# Nanobody mutants against a Rhodocyclales metal-sulfur cluster assembly factor

Target, the metal-sulfur cluster assembly factor: MPLILDLQPPFEADSVYTILRRVIDPEVGVNILDLGLVYAVRSEAKTLHIELTMTSPACPMGDLILDDLRREMDRALPDDCAAEIRLVWSPPWDPSMMSPDSKAHFGWGQAN

Starting nanobody, numbered sequentially along the chain: EVQLVESGGGLVQAGGSLRLSCVASGITSRPGVMAWYRQPPGNERDWVATILLRWVKYADSVKGRFTVSRDNAKNTLYLQMNSLEPEDTATYYCWDHRNNIWGQGTLVTVSS

Predicted structure:
């Protein structure tokens, strides 16, 4: 599923991607952007709205990832900007949602 | 500090079976993405299978004959190889994505 990205100034896609790549799913060892856990990022005024899922439902890793994303956003965003993170479960995540580079790296993108 | 040690290789007749093990030591969290690769004599290292949490993907050449499993209590990744063919002759390696480390390999020789 492709990431829905709808940003207005002051938010830029490259800056958002950089922040998202710093957040690692500790059970998989892959950043949340490449793992395909981020379904949408939209801006409204000075707030980012992030839709995030997890590789498994309702586990302790979910809380750790959410906390890490909030810390990284707070560190990276200007003081007058905010991030709001919403955990979503539809559609359910599966390995086909990984980035093409990650799928190729793990053998999921091979046509054999 | 993290180390992978493969074992279980040997000489087997075509049509036979072997079970390879990859024991991981020095891991402080649950293993993330792991994979099996093989290097036939005189050839490049080929991807065999990847395990990501509960999902496993296989190369077409081994699908239906090989099965990957993981025992998290023992930090051990297994490769059950059935219906072995001479083309399966190779040194088999396990790989851990998080630490980007390889084991030393275990040689499998399949004779006709």
């Amino acid at each position: 599923m492709p990431l829905i990205l709808d940003l207005q100034p002051p938010f830029e896609a490259d800056s958002v991607y950089t922040i998202l790549r710093r957040v690692i799913d500790p059970e998989v060892g892959v950043n949340i952007l490449d793992l395909g856990l981020v379904y949408a990022v939209r801006s409204e005024a000075k707030t980012l709205h992030i839709e995030l899922t997890m590789t498994s439902p309702a586990c302790p890793m979910g809380d750790l990832i959410l906390d890490d994303l909030r810390r990284e956003m707070d560190r990276a965003l200007p003081d007058d900007c905010a991030a709001e993170i919403r955990l979503v479960w539809s559609p359910p995540w599966d390995p086909s949602m990984m980035s093409p580079d990650s799928k190729a790296h793990f053998g999921w993108g091979q046509a054999n | 500090e993290v180390q992978l040690v493969e074992s279980g290789g040997g000489l087997v007749q075509a049509g036979g079976s072997l079970r390879l093990s990859c024991v991981a030591s020095g891991i402080t969290s649950r293993p993330g993405v792991m994979a099996w690769y093989r290097q036939p004599p005189g050839n490049e290292r080929d991807w065999v299978a990847t395990i990501l949490l509960r999902w496993v993907k296989y190369a077409d050449s081994v699908k239906g004959r090989f099965t990957v499993s993981r025992d998290n209590a023992k930090n051990t990744l297994y490769l059950q190889m059935n219906s072995l063919e001479p083309e399966d002759t190779a040194t088999y390696y396990c790989w851990d994505h998080r630490n980007n480390i390889w084991g030393q390999g275990t040689l499998v020789t399949v004779s006709s």

All structures and binding effects here are computed predictions, not measurements.

## 1. W55I

If I had to sum up the prediction for W55I in a word, it'd be worse. The binder's Trp55, in CDR2, lies against the target's Trp93, Pro95 and Trp108, and with isoleucine no reliable pose emerges. I suspect these rings want a broad, flat partner. The starting design remains the baseline.

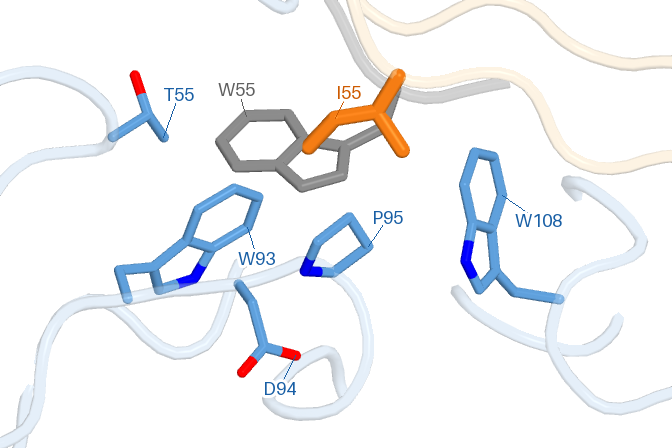
W55I overlaid on the baseline pose, with the old side chain gray, the new one orange, and target residues including Trp93, Pro95 and Trp108 blue. In every panel, a dashed line is a polar contact in that particular model; some don't hold up in repeat predictions, and the text doesn't count them.

## 2. K57N

The predicted consequence of K57N is greatly strengthened binding. Lys57, in the binder's CDR2, hydrogen-bonds to the backbone of target Trp108. Asparagine still rests against that tryptophan but bonds to the Gly107 backbone instead. A short amide probably fits this loop more neatly than a long, flexible lysine. This mutant becomes the baseline.

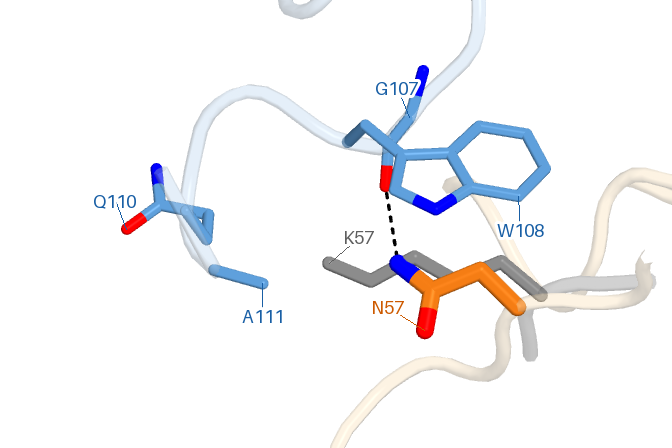
K57N beside target Gly107 and Trp108.

## 3. L53N + H97M

What L53N + H97M does, basically, is sharply reduce predicted binding, leaving no dependable pose. The binder's Leu53 covers target Glu27, Val28 and Thr55, while its CDR3 His97 touches Phe106 and bonds to the Gly29 backbone. Asparagine gives up hydrophobic surface and methionine lacks histidine's polar ring, so either swap could be responsible.

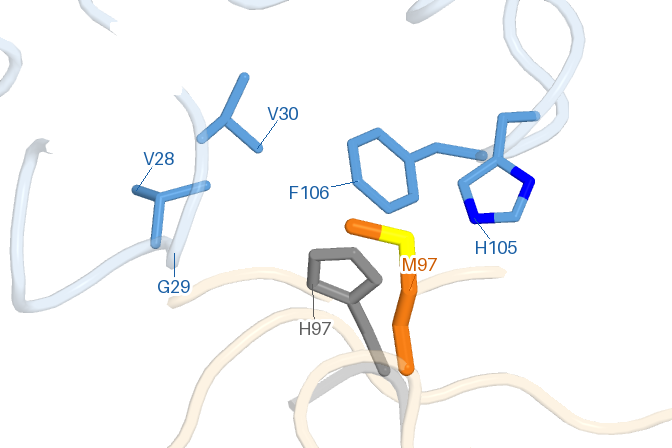
H97M overlaid on the baseline pose, near target Gly29, His105 and Phe106.

## 4. L52I

In a word, the prediction for L52I is neutral. The binder's Leu52, in CDR2, sits among target Trp93, Met98 and Trp108. Isoleucine keeps the latter two and trades Trp93 for Pro95 and Phe106. This hydrophobic patch seems to tolerate a different shape of the same size. The baseline keeps leucine.

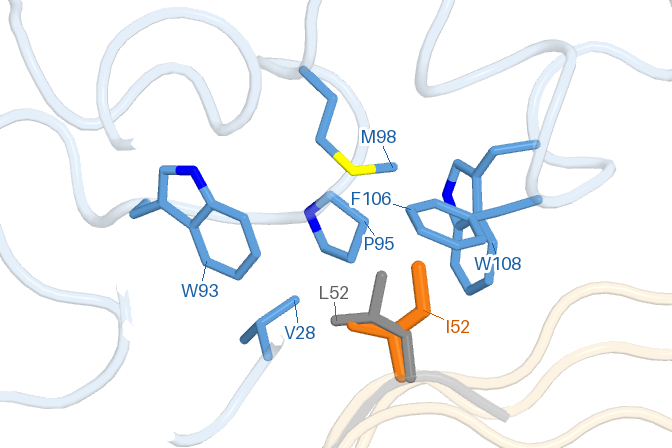
L52I among target Trp93, Pro95, Met98, Phe106 and Trp108.

## 5. L52V + R98N

The computed consequence of L52V + R98N is much weaker binding. The binder's smaller Val52 loses target Trp93 and Met98, touching only Pro95 and Trp108. In CDR3, Asn98 bonds to the target's Glu27 backbone where arginine bonded to Pro26, and neighboring His97 loses its bond to Gly29. Either an underfilled patch or a disturbed CDR3 could explain the drop.

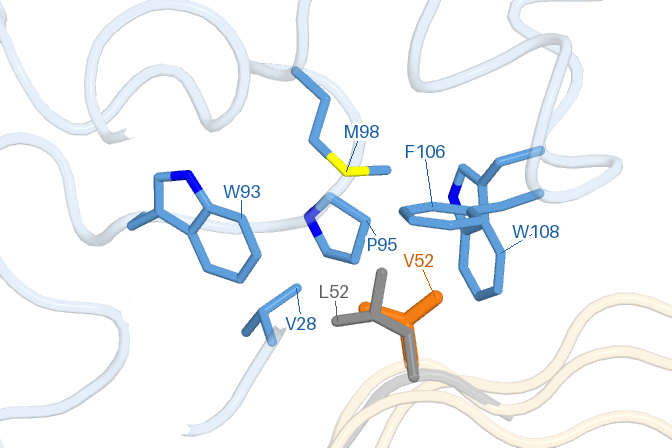
L52V with target Trp93, Pro95, Met98 and Trp108.

## 6. T50Y + L52R

What T50Y + L52R does in the model is cut binding severely, with no credible pose. The binder's Thr50, in CDR2, bonds to the backbone of target Phe106 and nestles against that residue and Trp108. Tyrosine may be too bulky there, while Arg52 would bring a charge into the hydrophobic patch that leucine occupies.

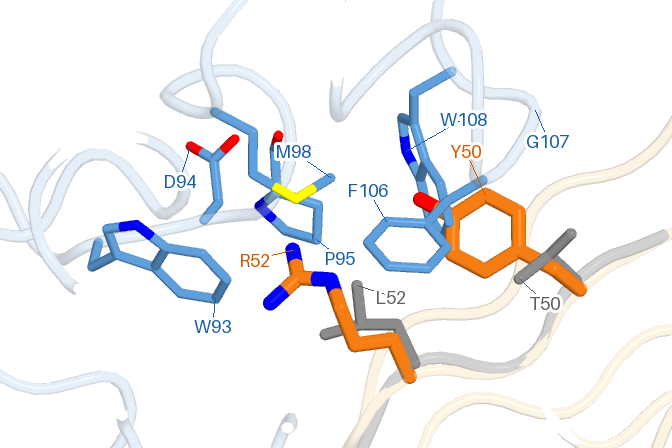
T50Y + L52R overlaid on the baseline pose, near target Trp93, Met98, Phe106 and Trp108.

## 7. R30V + T50G + L53I

Summed up in a word, R30V + T50G + L53I is predicted to be worse. The binder's CDR1 Arg30 only grazes target Glu27, and valine finds no lasting contact. Ile53 keeps leucine's partners, target Glu27, Val28 and Thr55. Gly50 loses the Phe106 hydrogen bond and packing, and merely brushes Trp108. That makes T50G my main suspect, though it isn't isolated.

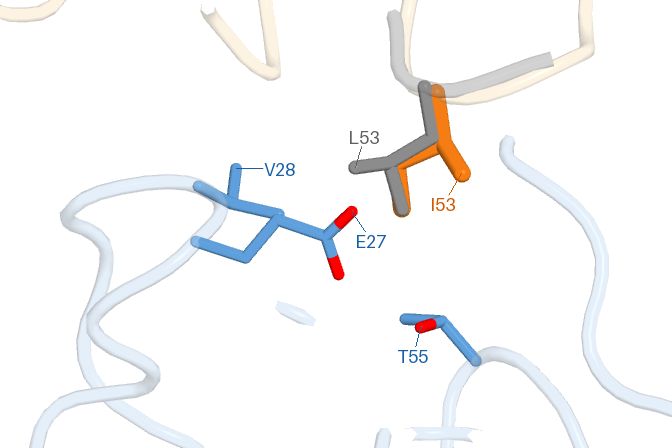
L53I against target Glu27, Val28 and Thr55.

## 8. L53V + R54T + N57Y

The expected consequence of L53V + R54T + N57Y is far weaker binding, without a trustworthy pose. Within the binder's CDR2, valine shortens the side chain facing target Glu27, Val28 and Thr55, and tyrosine replaces the amide bonded to Gly107. Arg54 only skims target Thr55 and Ser56, so the other swaps look likelier culprits.

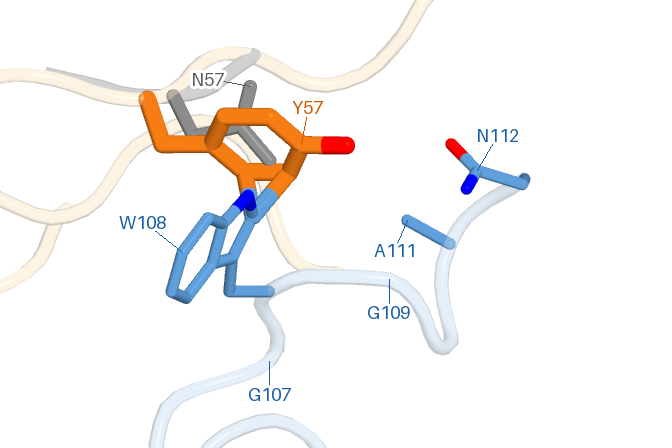
N57Y near target Gly107, Trp108 and Ala111.

## 9. W55F + V56Q

What W55F + V56Q does, basically, is boost predicted binding. The binder's Phe55 retains tryptophan's contacts with target Trp93, Asp94, Pro95 and Trp108, and Gln56, like valine, hardly reaches Trp108. The contacts don't explain the gain or assign it to either swap. Set beside W55I, though, this suggests an aromatic ring matters at binder position 55. Both swaps enter the baseline.

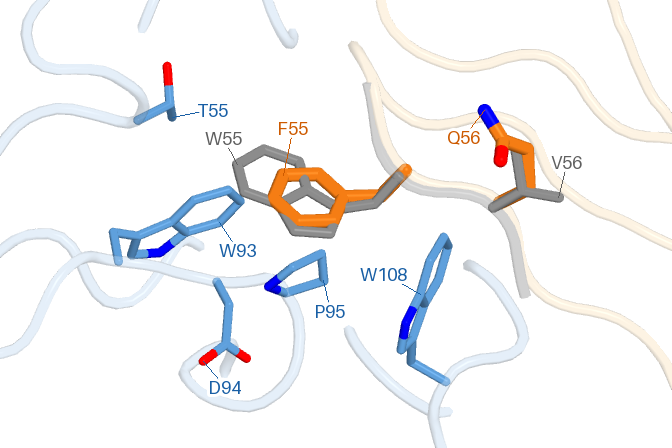
W55F + V56Q beside target Trp93, Asp94, Pro95 and Trp108.

## 10. L53G + F55V

If I had to sum up L53G + F55V, it'd be far worse in predicted binding. No convincing pose survives. Glycine removes the binder side chain covering target Glu27, Val28 and Thr55, and valine removes the ring facing Trp93, Pro95 and Trp108. Together they probably strip too much packing from CDR2.

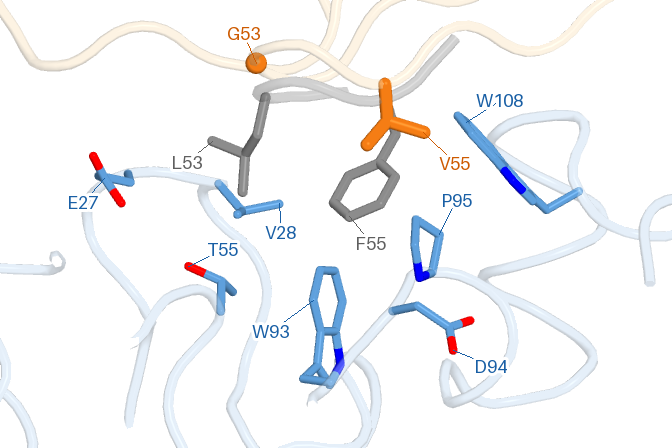
L53G + F55V overlaid on the baseline pose, near target Glu27, Val28, Trp93 and Trp108.

## 11. V33P + R98F + N99D

The modelled consequence of V33P + R98F + N99D is strengthened binding. In the binder's CDR1, Pro33 keeps valine's contact with target Phe106 and adds Val28. In CDR3, Arg98 has only a glancing contact with target Pro26 in this baseline, whereas phenylalanine lies along Glu27, Val28 and Gly29. Neither Asn99 nor Asp99 engages the target steadily.

Elsewhere, the binder's Leu53 gains target Trp93, and His97 gains a bond to the Val28 backbone. Fuller coverage of the loop around Val28 plausibly explains the gain, although no single swap can claim it. All three join the baseline.

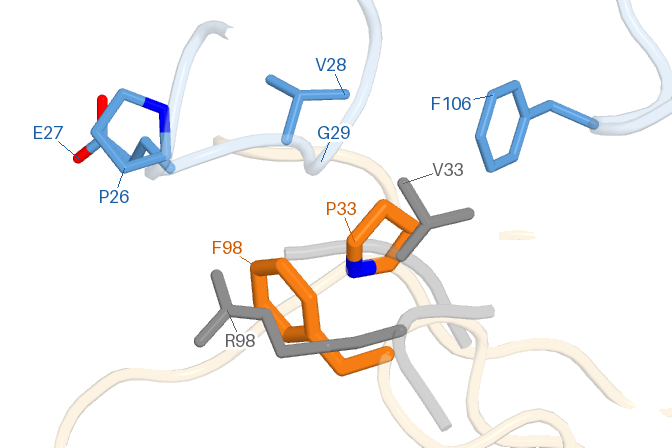
V33P + R98F with target Glu27, Val28, Gly29 and Phe106.

## 12. T50I + N57M

What T50I + N57M does to predicted binding is reduce it drastically, and the pose becomes uncertain. The binder's Thr50 and Asn57 bond to the backbone of target Phe106 and Gly107, respectively, and both replacements are nonpolar. Despite its aromatic side chains, this stretch of the target seems to need polar partners for its backbone.

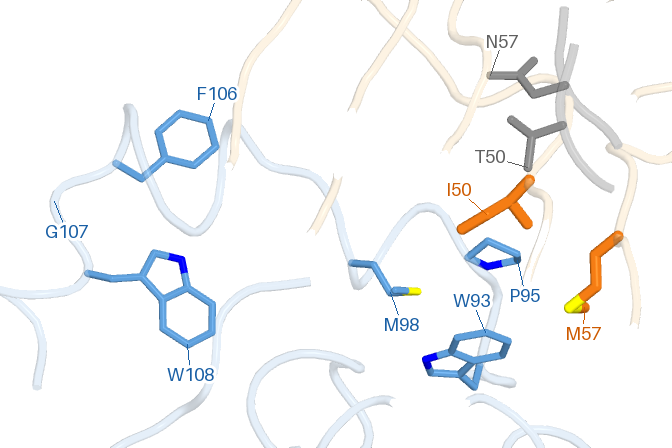
T50I + N57M near target Phe106, Gly107 and Trp108.

## 13. P33A + T50I

Put briefly, the prediction for P33A + T50I is much worse, with no settled pose. Alanine offers less surface than the binder's Pro33 to target Val28 and Phe106, and isoleucine again removes the Thr50 hydroxyl. T50I now fails with asparagine still at binder position 57, which points toward threonine's importance, but P33A could contribute.

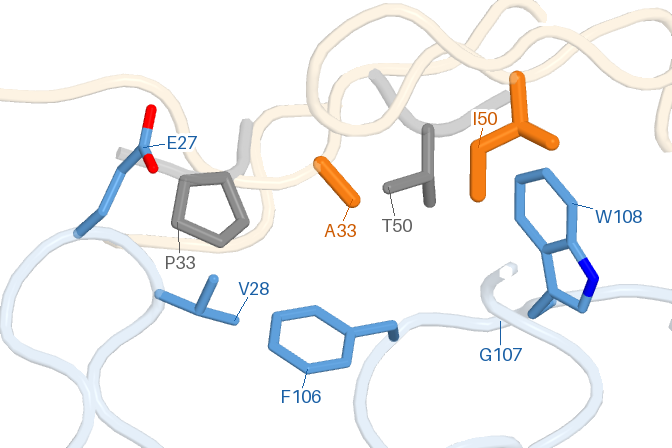
P33A + T50I near target Val28, Phe106 and Trp108.

## 14. T50D + F55I

The predicted consequence of T50D + F55I is severely weakened binding, with the pose unresolved. Aspartate at binder position 50 would put a charge against target Phe106 and Trp108 and, unlike threonine, normally cannot donate a side-chain hydrogen bond. Isoleucine at binder position 55 already fares badly alone, so I can't judge the aspartate separately.

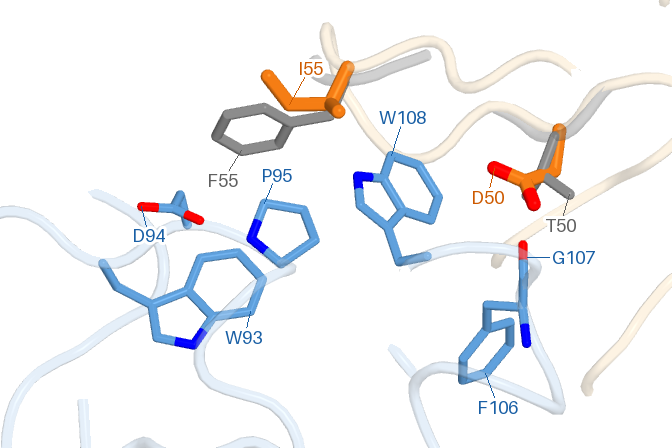
T50D + F55I overlaid on the baseline pose, near target Trp93, Pro95, Phe106 and Trp108.

## 15. R54F + N57P

What R54F + N57P does, computationally, is reduce binding steeply, leaving no reliable docking. In this baseline the binder's Arg54 bonds to the backbone of target Thr55, and Asn57 to that of Gly107. Neither new side chain can hydrogen-bond, and proline may also distort CDR2.

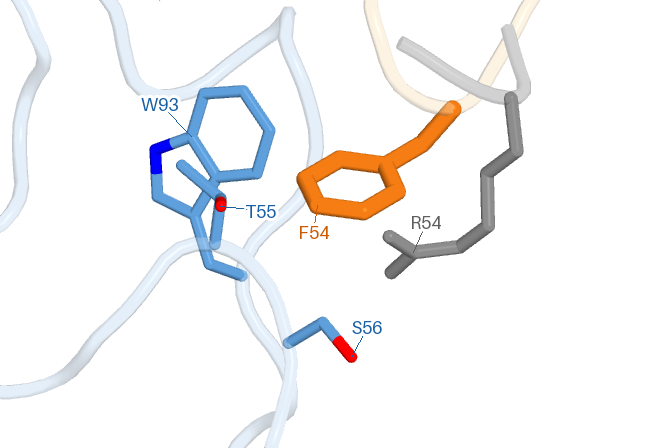
R54F overlaid on the baseline pose, beside target Thr55, Ser56 and Trp93.

## 16. L53V

If I had to sum up the prediction for L53V, it'd be far worse. The binder's Leu53 now spans target Glu27, Val28, Thr55 and Trp93, and valine alone is enough to lose a well-defined pose. Since isoleucine holds leucine's contacts in mutant 7, I suspect lost reach more than branching near the backbone. The baseline stands.

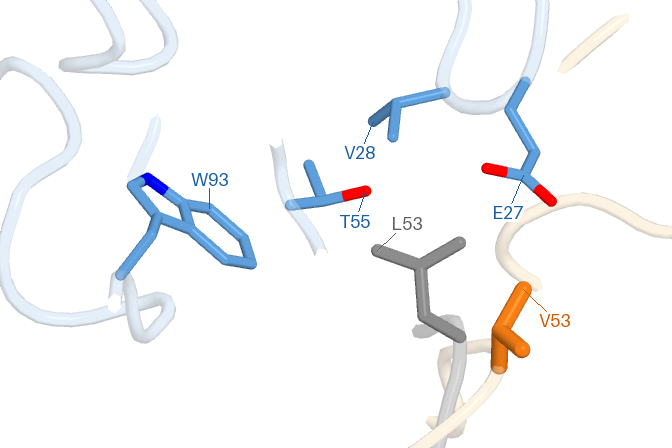
L53V overlaid on the baseline pose, with target Glu27, Val28, Thr55 and Trp93.

## What this target wants from a binder

The best design is mutant 11, carrying V33P + W55F + V56Q + K57N + R98F + N99D. It has a confidently modelled interface and is predicted to bind far better than the start.

Final sequence: EVQLVESGGGLVQAGGSLRLSCVASGITSRPGPMAWYRQPPGNERDWVATILLRFQNYADSVKGRFTVSRDNAKNTLYLQMNSLEPEDTATYYCWDHFDNIWGQGTLVTVSS

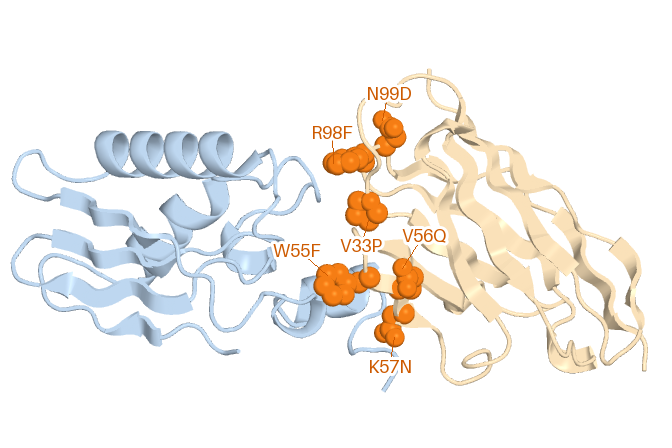
The final complex, target pale blue and binder pale orange, with side chains that differ from the start as orange spheres.

The predictions favor a CDR2 that combines hydrophobic packing with hydrogen bonds to the target's backbone. Binder position 52 takes leucine or isoleucine against target Met98 and Trp108, position 53 favors leucine between Val28 and Trp93, and position 55 favors an aromatic ring against Trp93, Pro95 and Trp108. Around these, the binder's Thr50, Arg54 and Asn57 bond to target Phe106, Thr55 and Gly107. Asn57 is the clearest single gain.

On the target's Pro26 to Gly29 loop, the favored arrangement has the binder's Pro33 and Phe98 supplying packing, and Arg30 and His97 supplying backbone hydrogen bonds. The binder's Trp47 and Trp95, never varied, cover target His105 to Gly107, while Gln56 and Asp99 have no clear interface role.

The predictions argue against shrinking binder position 53 or losing the ring at 55. With less certainty, since those swaps come in combinations, they also disfavor a small or charged residue at 52 and replacing Thr50, Asn57 or His97.